A lone tryptophan sits among the strand residues of this binding site, with isoleucines and alanines alongside it and charged loops nearby. The target is a WD repeat-containing protein 54 beta-propeller domain-containing protein from Hemiselmis andersenii, possibly a single domain of it, and the binder is a 112-residue nanobody.

Target sequence: MRAPGECITAVRLRANLCIASTVLGKIFIFNVDSRAIIADIQAHARACAAIAIHPLNLVIASVSEDTHWVVWNLDRVEKQEIEAIASGTVKDKMLCGVSFTGERGKDLHLAAFDSEYIFHLEGDPVPG

Starting nanobody: EVQLVESGGGLVQAGGSLRLSCVASGIDSSKHARAWYRQPPGNERDWVATITRRGTNYADSVKGRFTVSRDNAKNTLYLQMNSLEPEDTATYYCWDYNKQIWGQGTLVTVSS

The predicted pose of the binder on its target:
Amino acid sequence: MRAPGECITAVRLRANLCIASTVLGKIFIFNVDSRAIIADIQAHARACAAIAIHPLNLVIASVSEDTHWVVWNLDRVEKQEIEAIASGTVKDKMLCGVSFTGERGKDLHLAAFDSEYIFHLEGDPVPG
Amino acid sequence: EVQLVESGGGLVQAGGSLRLSCVASGIDSSKHARAWYRQPPGNERDWVATITRRGTNYADSVKGRFTVSRDNAKNTLYLQMNSLEPEDTATYYCWDYNKQIWGQGTLVTVSS
């Protein structure tokens, strides 16, 4: 398994899916059972520095050095359907870390390069 | 066939305004997250703005000057660009996150 011609920044596993982010802002989803790439997502304009998997749903968050974060619903990814359900920015911060937190994973915590603080984002990124 | 087609680019003087459109065909994009990107001459493509079900977000360089909106009945995404500066000169691209497709782009040139 490998990303097409670019450096991987993060890898996460959930069930039979391998989810990888790259320095070119892509998110690469590989089904380890079928050994097939099932999604090639251009998620960010700059490096996608980190990804997190939601504790309860097939949902991921991605963050980028371009200050942008995106939450993706992947529950239909085997049918090649991908949904970006929320996004936002942390002003003037190159993001380097992300985690789903709070009750049932309803919040995000973000880390930025050269910051003493963890940014806490409230609001349910996963509807209903 | 699924396509995104941008329009509305052109030559405009600094301080002026321009409205870009992106019509989606072959898909119902009313629930899709959509974005505007731009590629200045000789540079990499940059994120400009994103609209999702949860709202809109803008790159710092355009915040307060640009507004993204959509008309679901026309399957069209808009970018209203005000107070244009020469640094806004770029080819502007429409992006659909769900389908992972780009439009062909529309050139905006802002002269002094």
């Amino acid at each position: 398994m490998r990303a097409p011609g670019e450096c991987i920044t993060a890898v996460r596993l959930r069930a039979n899916l391998c989810i990888a982010s790259t320095v070119l802002g892509k998110i690469f989803i590989f089904n380890v059972d079928s050994r097939a790439i099932i999604a090639d997502i251009q998620a960010h304009a700059r490096a996608c520095a980190a990804i997190a998997i939601h504790p309860l749903n097939l949902v991921i968050a991605s963050v980028s050095e371009d200050t942008h974060w995106v939450v993706w619903n992947l529950d239909r990814v085997e049918k090649q359907e991908i949904e970006a359900i929320a996004s936002g920015t942390v002003k003037d911060k190159m993001l380097c870390g992300v985690s789903f937190t709070g009750e049932r994973g309803k919040d995000l915590h973000l880390a930025a390069f050269d910051s003493e603080y963890i940014f806490h984002l409230e609001g349910d990124p996963v509807p209903g | 066939e699924v396509q995104l087609v941008e329009s509305g680019g052109g030559l405009v003087q600094a301080g002026g305004s321009l409205r870009l459109s992106c019509v989606a065909s072959g898909i119902d994009s009313s629930k899709h997250a959509r974005a505007w990107y731009r590629q200045p001459p000789g540079n990499e493509r940059d994120w400009v703005a994103t609209i999702t079900r949860r709202g809109t977000n803008y790159a710092d360089s355009v915040k307060g000057r640009f507004t993204v909106s959509r008309d679901n009945a026309k399957n069209t995404l808009y970018l209203q660009m005000n107070s244009l500066e020469p640094e806004d000169t770029a080819t502007y691209y429409c992006w659909d996150y769900n389908k992972q497709i780009w439009g062909q782009g529309t050139l905006v040139t802002v002269s002094s």

All structures and binding outcomes here are computed predictions, and none is measured. Numbering is sequential along each chain and follows no antibody scheme. Residues belong to the nanobody unless marked as the target's.

## Variant 1: position 50

The predicted affinity of Thr50Gln, set against the starting baseline, comes out far behind. Thr50, in CDR2, only grazes target His68 and Ser87, and with glutamine no reliable complex emerges. The longer side chain may lack room there.

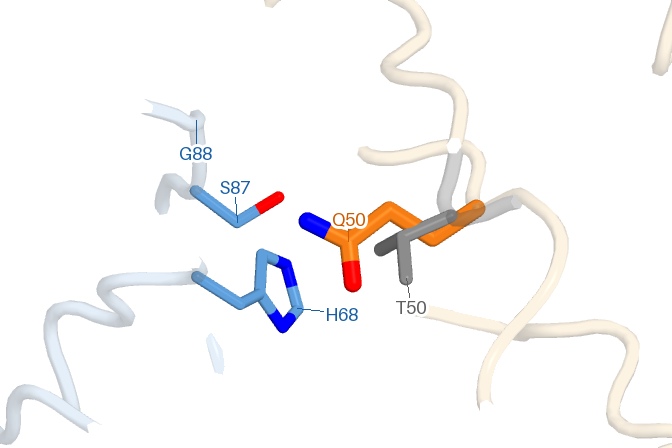
Thr50Gln overlaid on the earlier pose, with the old side chain gray, the new one orange, and target His68, Ser87 and Gly88 blue. The close-ups each come from a single predicted structure, whose polar contacts are dashed; the text follows the consensus of the predictions, so the two can differ.

## Variant 2: positions 52, 53 and 97

All told, Thr52Ser+Arg53Lys+Tyr97Ala is predicted to bind much more weakly. In CDR2, Thr52 rests on target Ile85 and Ala86, and Arg53 pairs with target Glu83. In CDR3, Tyr97 lies against target Trp72 and Ala84. The variant cannot be placed with confidence, perhaps because each change trims a contacting side chain.

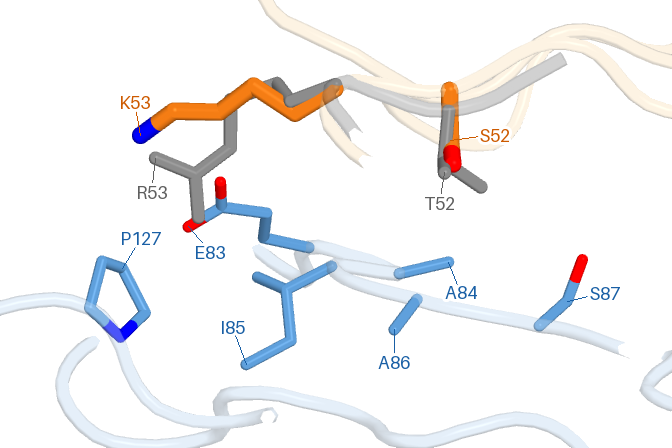
Thr52Ser+Arg53Lys overlaid on the earlier pose, beside target Glu83 through Ser87.

## Variant 3: positions 53, 97 and 100

With Arg53Leu+Tyr97Lys+Gln100Glu in place, the modelled target is engaged far worse than by the baseline. No dependable binding mode appears. Leucine cannot keep the salt bridge to target Glu83, lysine would bring charge to target Trp72, and glutamate would put an acid where Gln100 meets target Ile41 and the Gln42 backbone. Any of these could contribute.

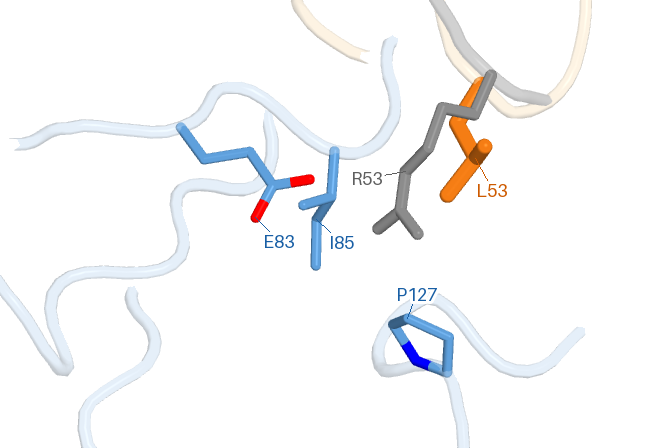
Arg53Leu overlaid on the earlier pose, near target Glu83 and Ile85.

## Variant 4: position 57

In simulations of the complex, Asn57Thr is predicted to bind more favorably than the baseline. Like asparagine, threonine at this CDR2 position hydrogen-bonds to the backbone and side chain of target Ser87 and lies against target Gly88. It also reaches target Thr89. Its compact, branched shape plausibly fits the strand while keeping a polar group available. This becomes the baseline.

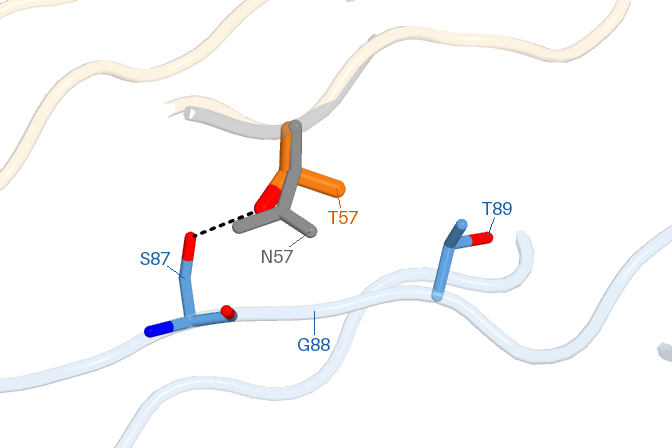
Asn57Thr beside target Ser87, Gly88 and Thr89.

## Variant 5: positions 54, 98 and 100

Once Arg54Lys+Asn98Leu+Gln100Met is made, the predicted interaction is severely undermined. In the baseline, Arg54, Asn98 and Gln100 hydrogen-bond to the target backbone at Pro125, Ile82 and Gln42, respectively. The variant has no trustworthy placement. Losing polar side chains in CDR3 is a possible cause, though no change is isolated.

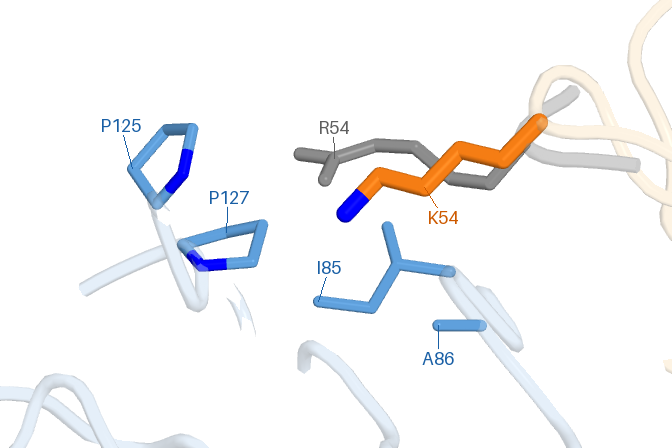
Arg54Lys overlaid on the earlier pose, near target Ala86 and Pro125.

## Variant 6: positions 33, 57 and 58

With Ala33Leu+Thr57Ile+Tyr58Trp, affinity is expected to decrease sharply. Ala33, in CDR1, sits against target Ala84, Thr57 bonds to target Ser87, and Tyr58 skims target Thr89. The variant finds no convincing fit, which could reflect added bulk, the missing Thr57 hydroxyl, or both.

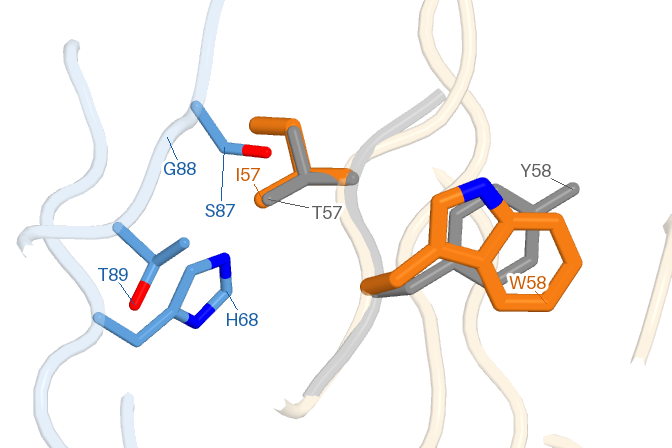
Thr57Ile+Tyr58Trp overlaid on the earlier pose, by target His68 and Ser87 through Thr89.

## Variant 7: position 95

The computed affinity of Trp95Tyr, set against the baseline, comes out ahead. Tryptophan at this CDR3 position simply leans on target Gln42, whereas tyrosine keeps that contact and adds a hydrogen bond to its backbone. Framework Tyr37 also gains a bond to that backbone, while Gln100 loses its own. Gln100 now touches target Ala39, and Asn98 settles against target Ile82. A smaller ring with a hydroxyl seems to suit this polar spot, and Tyr95 joins Thr57 in the baseline.

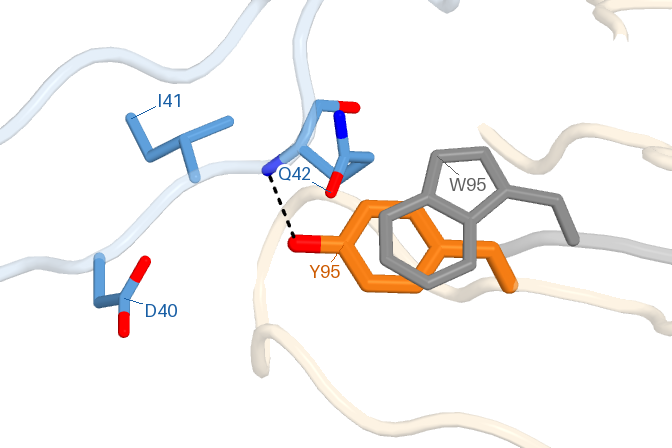
Trp95Tyr beside target Asp40, Ile41 and Gln42.

## Variant 8: position 95

Overall, Tyr95Arg is predicted to bind much more weakly. The ring that rests on target Gln42 is gone, and no reliable complex forms. Arginine can donate hydrogen bonds, so its charge or flexibility may be the problem at a position that accommodates both tyrosine and tryptophan.

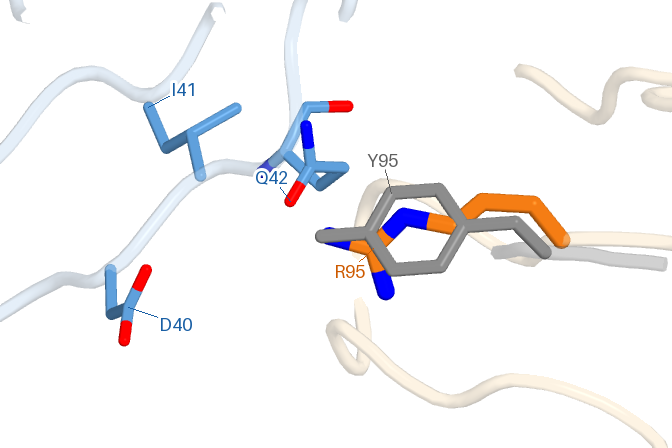
Tyr95Arg beside target Asp40, Ile41 and Gln42.

## Variant 9: positions 52, 95 and 97

With Thr52Ile+Tyr95Trp+Tyr97Val in place, predicted engagement is far worse than the baseline's. The changes remove a hydroxyl beside target Ile85, undo the tyrosine at target Gln42 and take the ring away from target Trp72. The resulting placement is uncertain. Only tryptophan at 95 has been compared separately, and it is less favored than tyrosine.

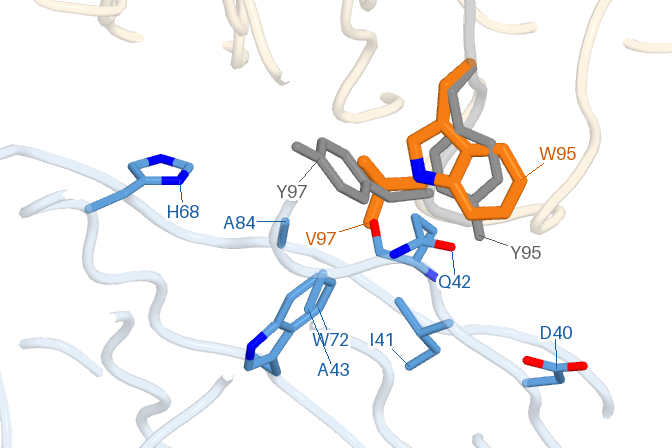
Tyr95Trp+Tyr97Val overlaid on the earlier pose, near target Gln42, Trp72 and Ala84.

## Variant 10: positions 52, 54 and 98

In the simulated complex, Thr52Met+Arg54Leu+Asn98Phe is predicted to bind far less favorably than the baseline. Met52 spreads beyond threonine's footprint to target Ala84 and Ser87. Phe98 keeps contact with target Ile82, including a backbone hydrogen bond, and adds target Glu81. Leu54, however, loses arginine's bond to the target Asp124 backbone and finds no lasting partner. Wider nonpolar contact apparently fails to compensate for the polar groups removed.

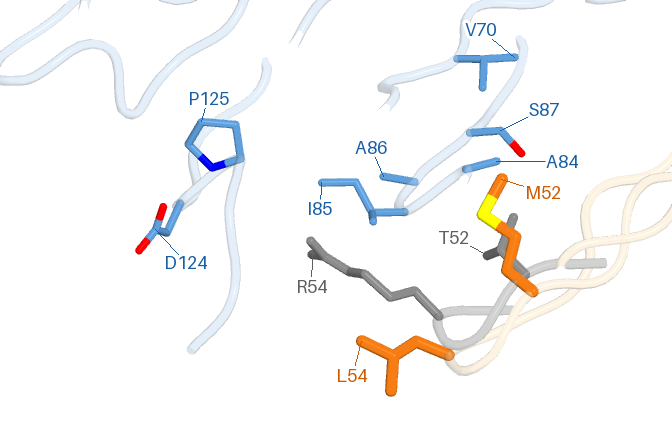
Thr52Met+Arg54Leu near target Ala84 through Ser87 and Asp124.

## Variant 11: position 57

Once Thr57Asn is made, the modelled interaction is badly undermined. The restored asparagine still bonds to the backbone of target Ser87, but lacks threonine's bond to that serine's side chain and its contact with target Thr89. The preference for threonine thus holds with Tyr95 present.

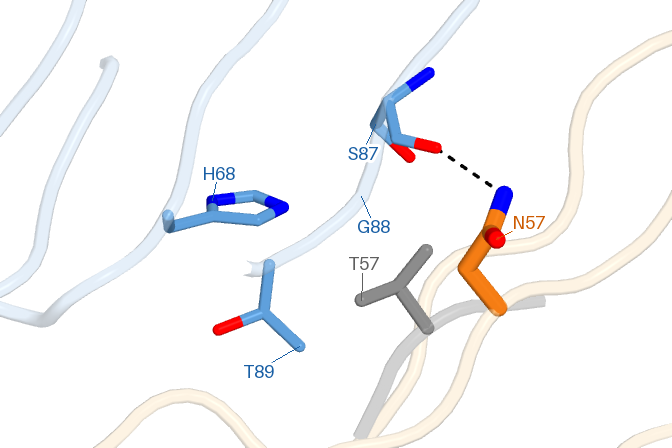
Thr57Asn beside target Ser87, Gly88 and Thr89.

## Variant 12: position 57

With Thr57Leu, affinity is expected to fall steeply. Leucine's side chain cannot hydrogen-bond to target Ser87 as threonine's does, and no credible binding mode is found. Together with the asparagine result, this suggests that both shape and polarity matter.

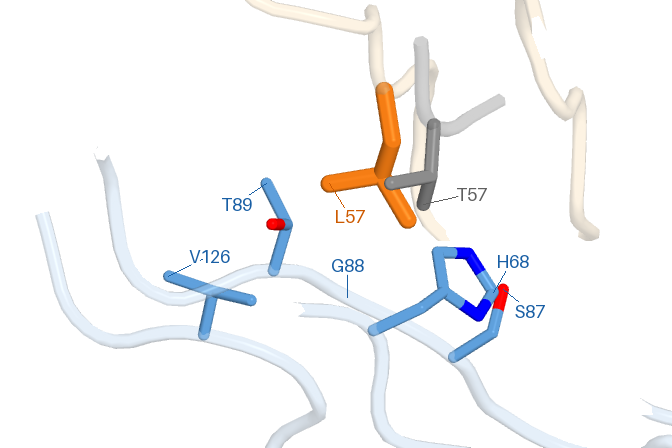
Thr57Leu near target His68 and Ser87 through Thr89.

## Variant 13: positions 33, 54 and 58

The predicted affinity of Ala33Gly+Arg54Lys+Tyr58Phe comes out ahead of the baseline. Gly33 gives up alanine's contact with target Ala84, but neighboring His32 now forms a backbone-to-backbone hydrogen bond with that residue and rests on target Ile82 and Glu83. Lys54 keeps the bond to the target Asp124 backbone, Phe58 skims target Thr89 as tyrosine does, and Asn98 loses its packing against target Ile82.

Glycine may let CDR1 settle along the strand, although the changes cannot be credited separately. All three enter the baseline.

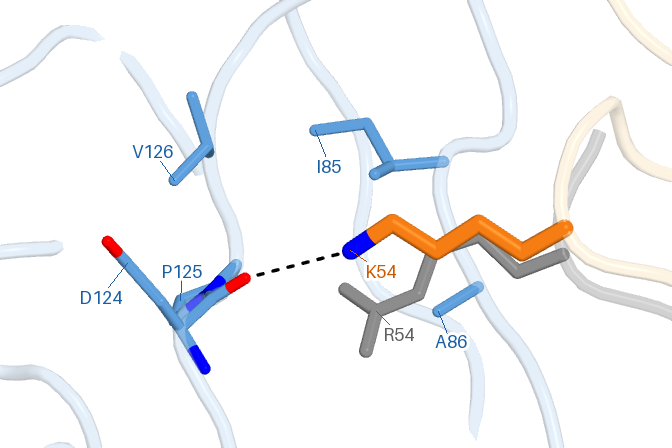
Arg54Lys near target Ala86, Asp124 and Pro125.

## Variant 14: position 31

All told, Lys31Arg is predicted to bind about the same. Either side chain at this CDR1 position only brushes target Glu83. The new His32 contacts disappear while Lys99 gains a bond to the target Gln80 backbone, possibly an even trade. The baseline keeps Lys31.

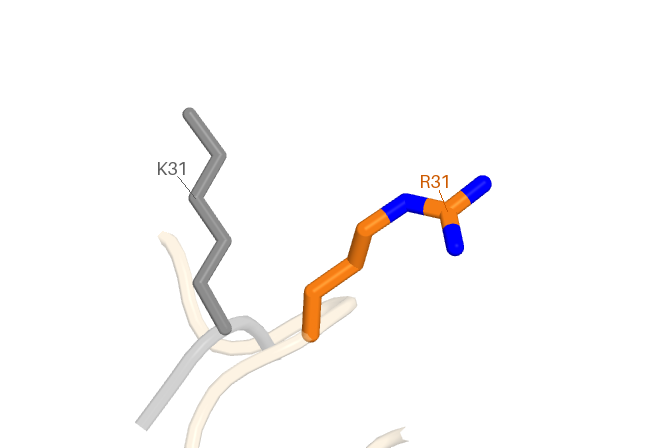
Lys31Arg, with no target residue close enough to draw.

## Variant 15: position 53

With Arg53Tyr in place, modelled engagement is far worse than the baseline's. Tyrosine leans on target Ile85 but forfeits the salt bridge to target Glu83, and the His32 contacts also vanish. New hydrogen bonds from Asp60 and Lys63, to target Asp92 and Thr89 respectively, do not make up the difference. The lost charge pair is the likeliest explanation.

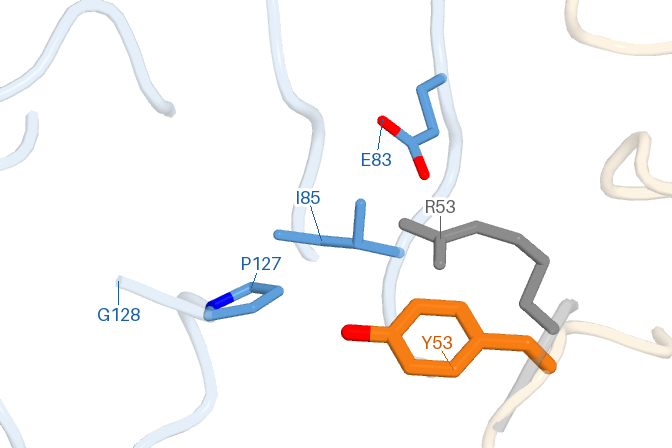
Arg53Tyr near target Glu83, Ile85 and Pro127.

## Variant 16: position 99

In simulations, Lys99Ser is predicted to bind about as favorably as the baseline. Neither side chain at this CDR3 position holds a lasting contact with the target, which probably explains the tolerance. Lys99 stays.

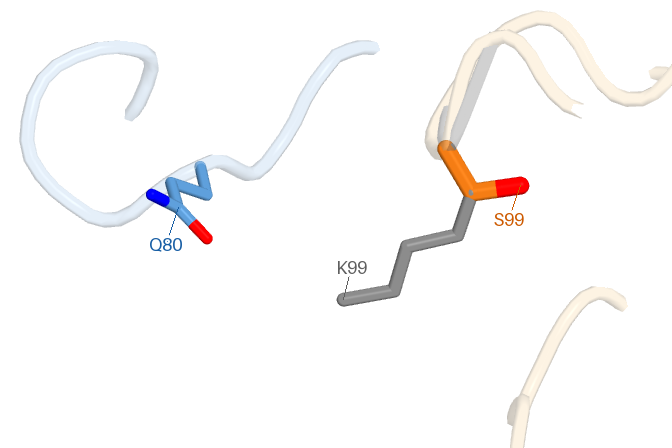
Lys99Ser near target Gln80.

## Variant 17: positions 53, 57 and 95

Once Arg53Val+Thr57Ser+Tyr95Trp is made, the computed interaction is greatly weakened. Val53 loses the salt bridge to target Glu83. Ser57 bonds to the side chain of target Ser87 but no longer to its backbone, and neither Trp95 nor Tyr37 bonds to the target Gln42 backbone. Gains elsewhere, including a salt bridge from Lys31 to target Glu81, appear too small to offset these combined losses.

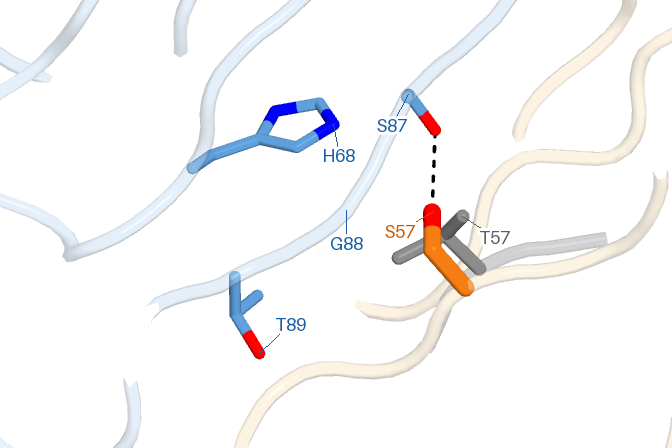
Thr57Ser beside target Ser87, Gly88 and Thr89.

## What the predictions favor

The best design is variant 13, carrying Ala33Gly+Arg54Lys+Asn57Thr+Tyr58Phe+Trp95Tyr. It is predicted to bind far better than the start, with a confidently modelled interface.

Final nanobody: EVQLVESGGGLVQAGGSLRLSCVASGIDSSKHGRAWYRQPPGNERDWVATITRKGTTFADSVKGRFTVSRDNAKNTLYLQMNSLEPEDTATYYCYDYNKQIWGQGTLVTVSS

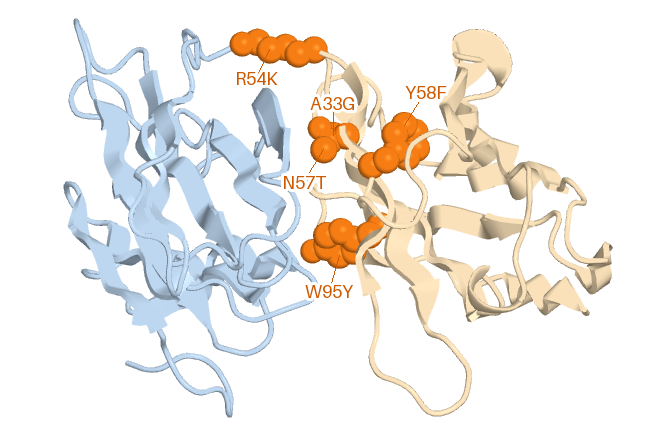
The whole final complex, with the target pale blue, the nanobody pale orange and the side chains that differ from the start as orange spheres.

The predictions favor a binder that hydrogen-bonds to the target's exposed backbone with closely fitting side chains. Single changes support threonine at 57 against target Ser87, tyrosine at 95 against target Gln42, and positively charged arginine at 53 opposite target Glu83.

Combined changes point less firmly to a tiny residue at 33, threonine at 52, a long basic hydrogen-bond donor at 54, an aromatic ring at 97 against target Trp72, and amides at 98 and 100. The framework adds contacts that no variant tests, including Asp46 with target Arg46 and Trp47 with target His68 and Thr89. Positions 31 and 99 tolerate the changes tried.

The predictions argue against glutamine at 50, leucine or asparagine at 57, arginine at 95 and the loss of charge at 53. More broadly, they disfavor trading polar contacts for hydrophobic bulk.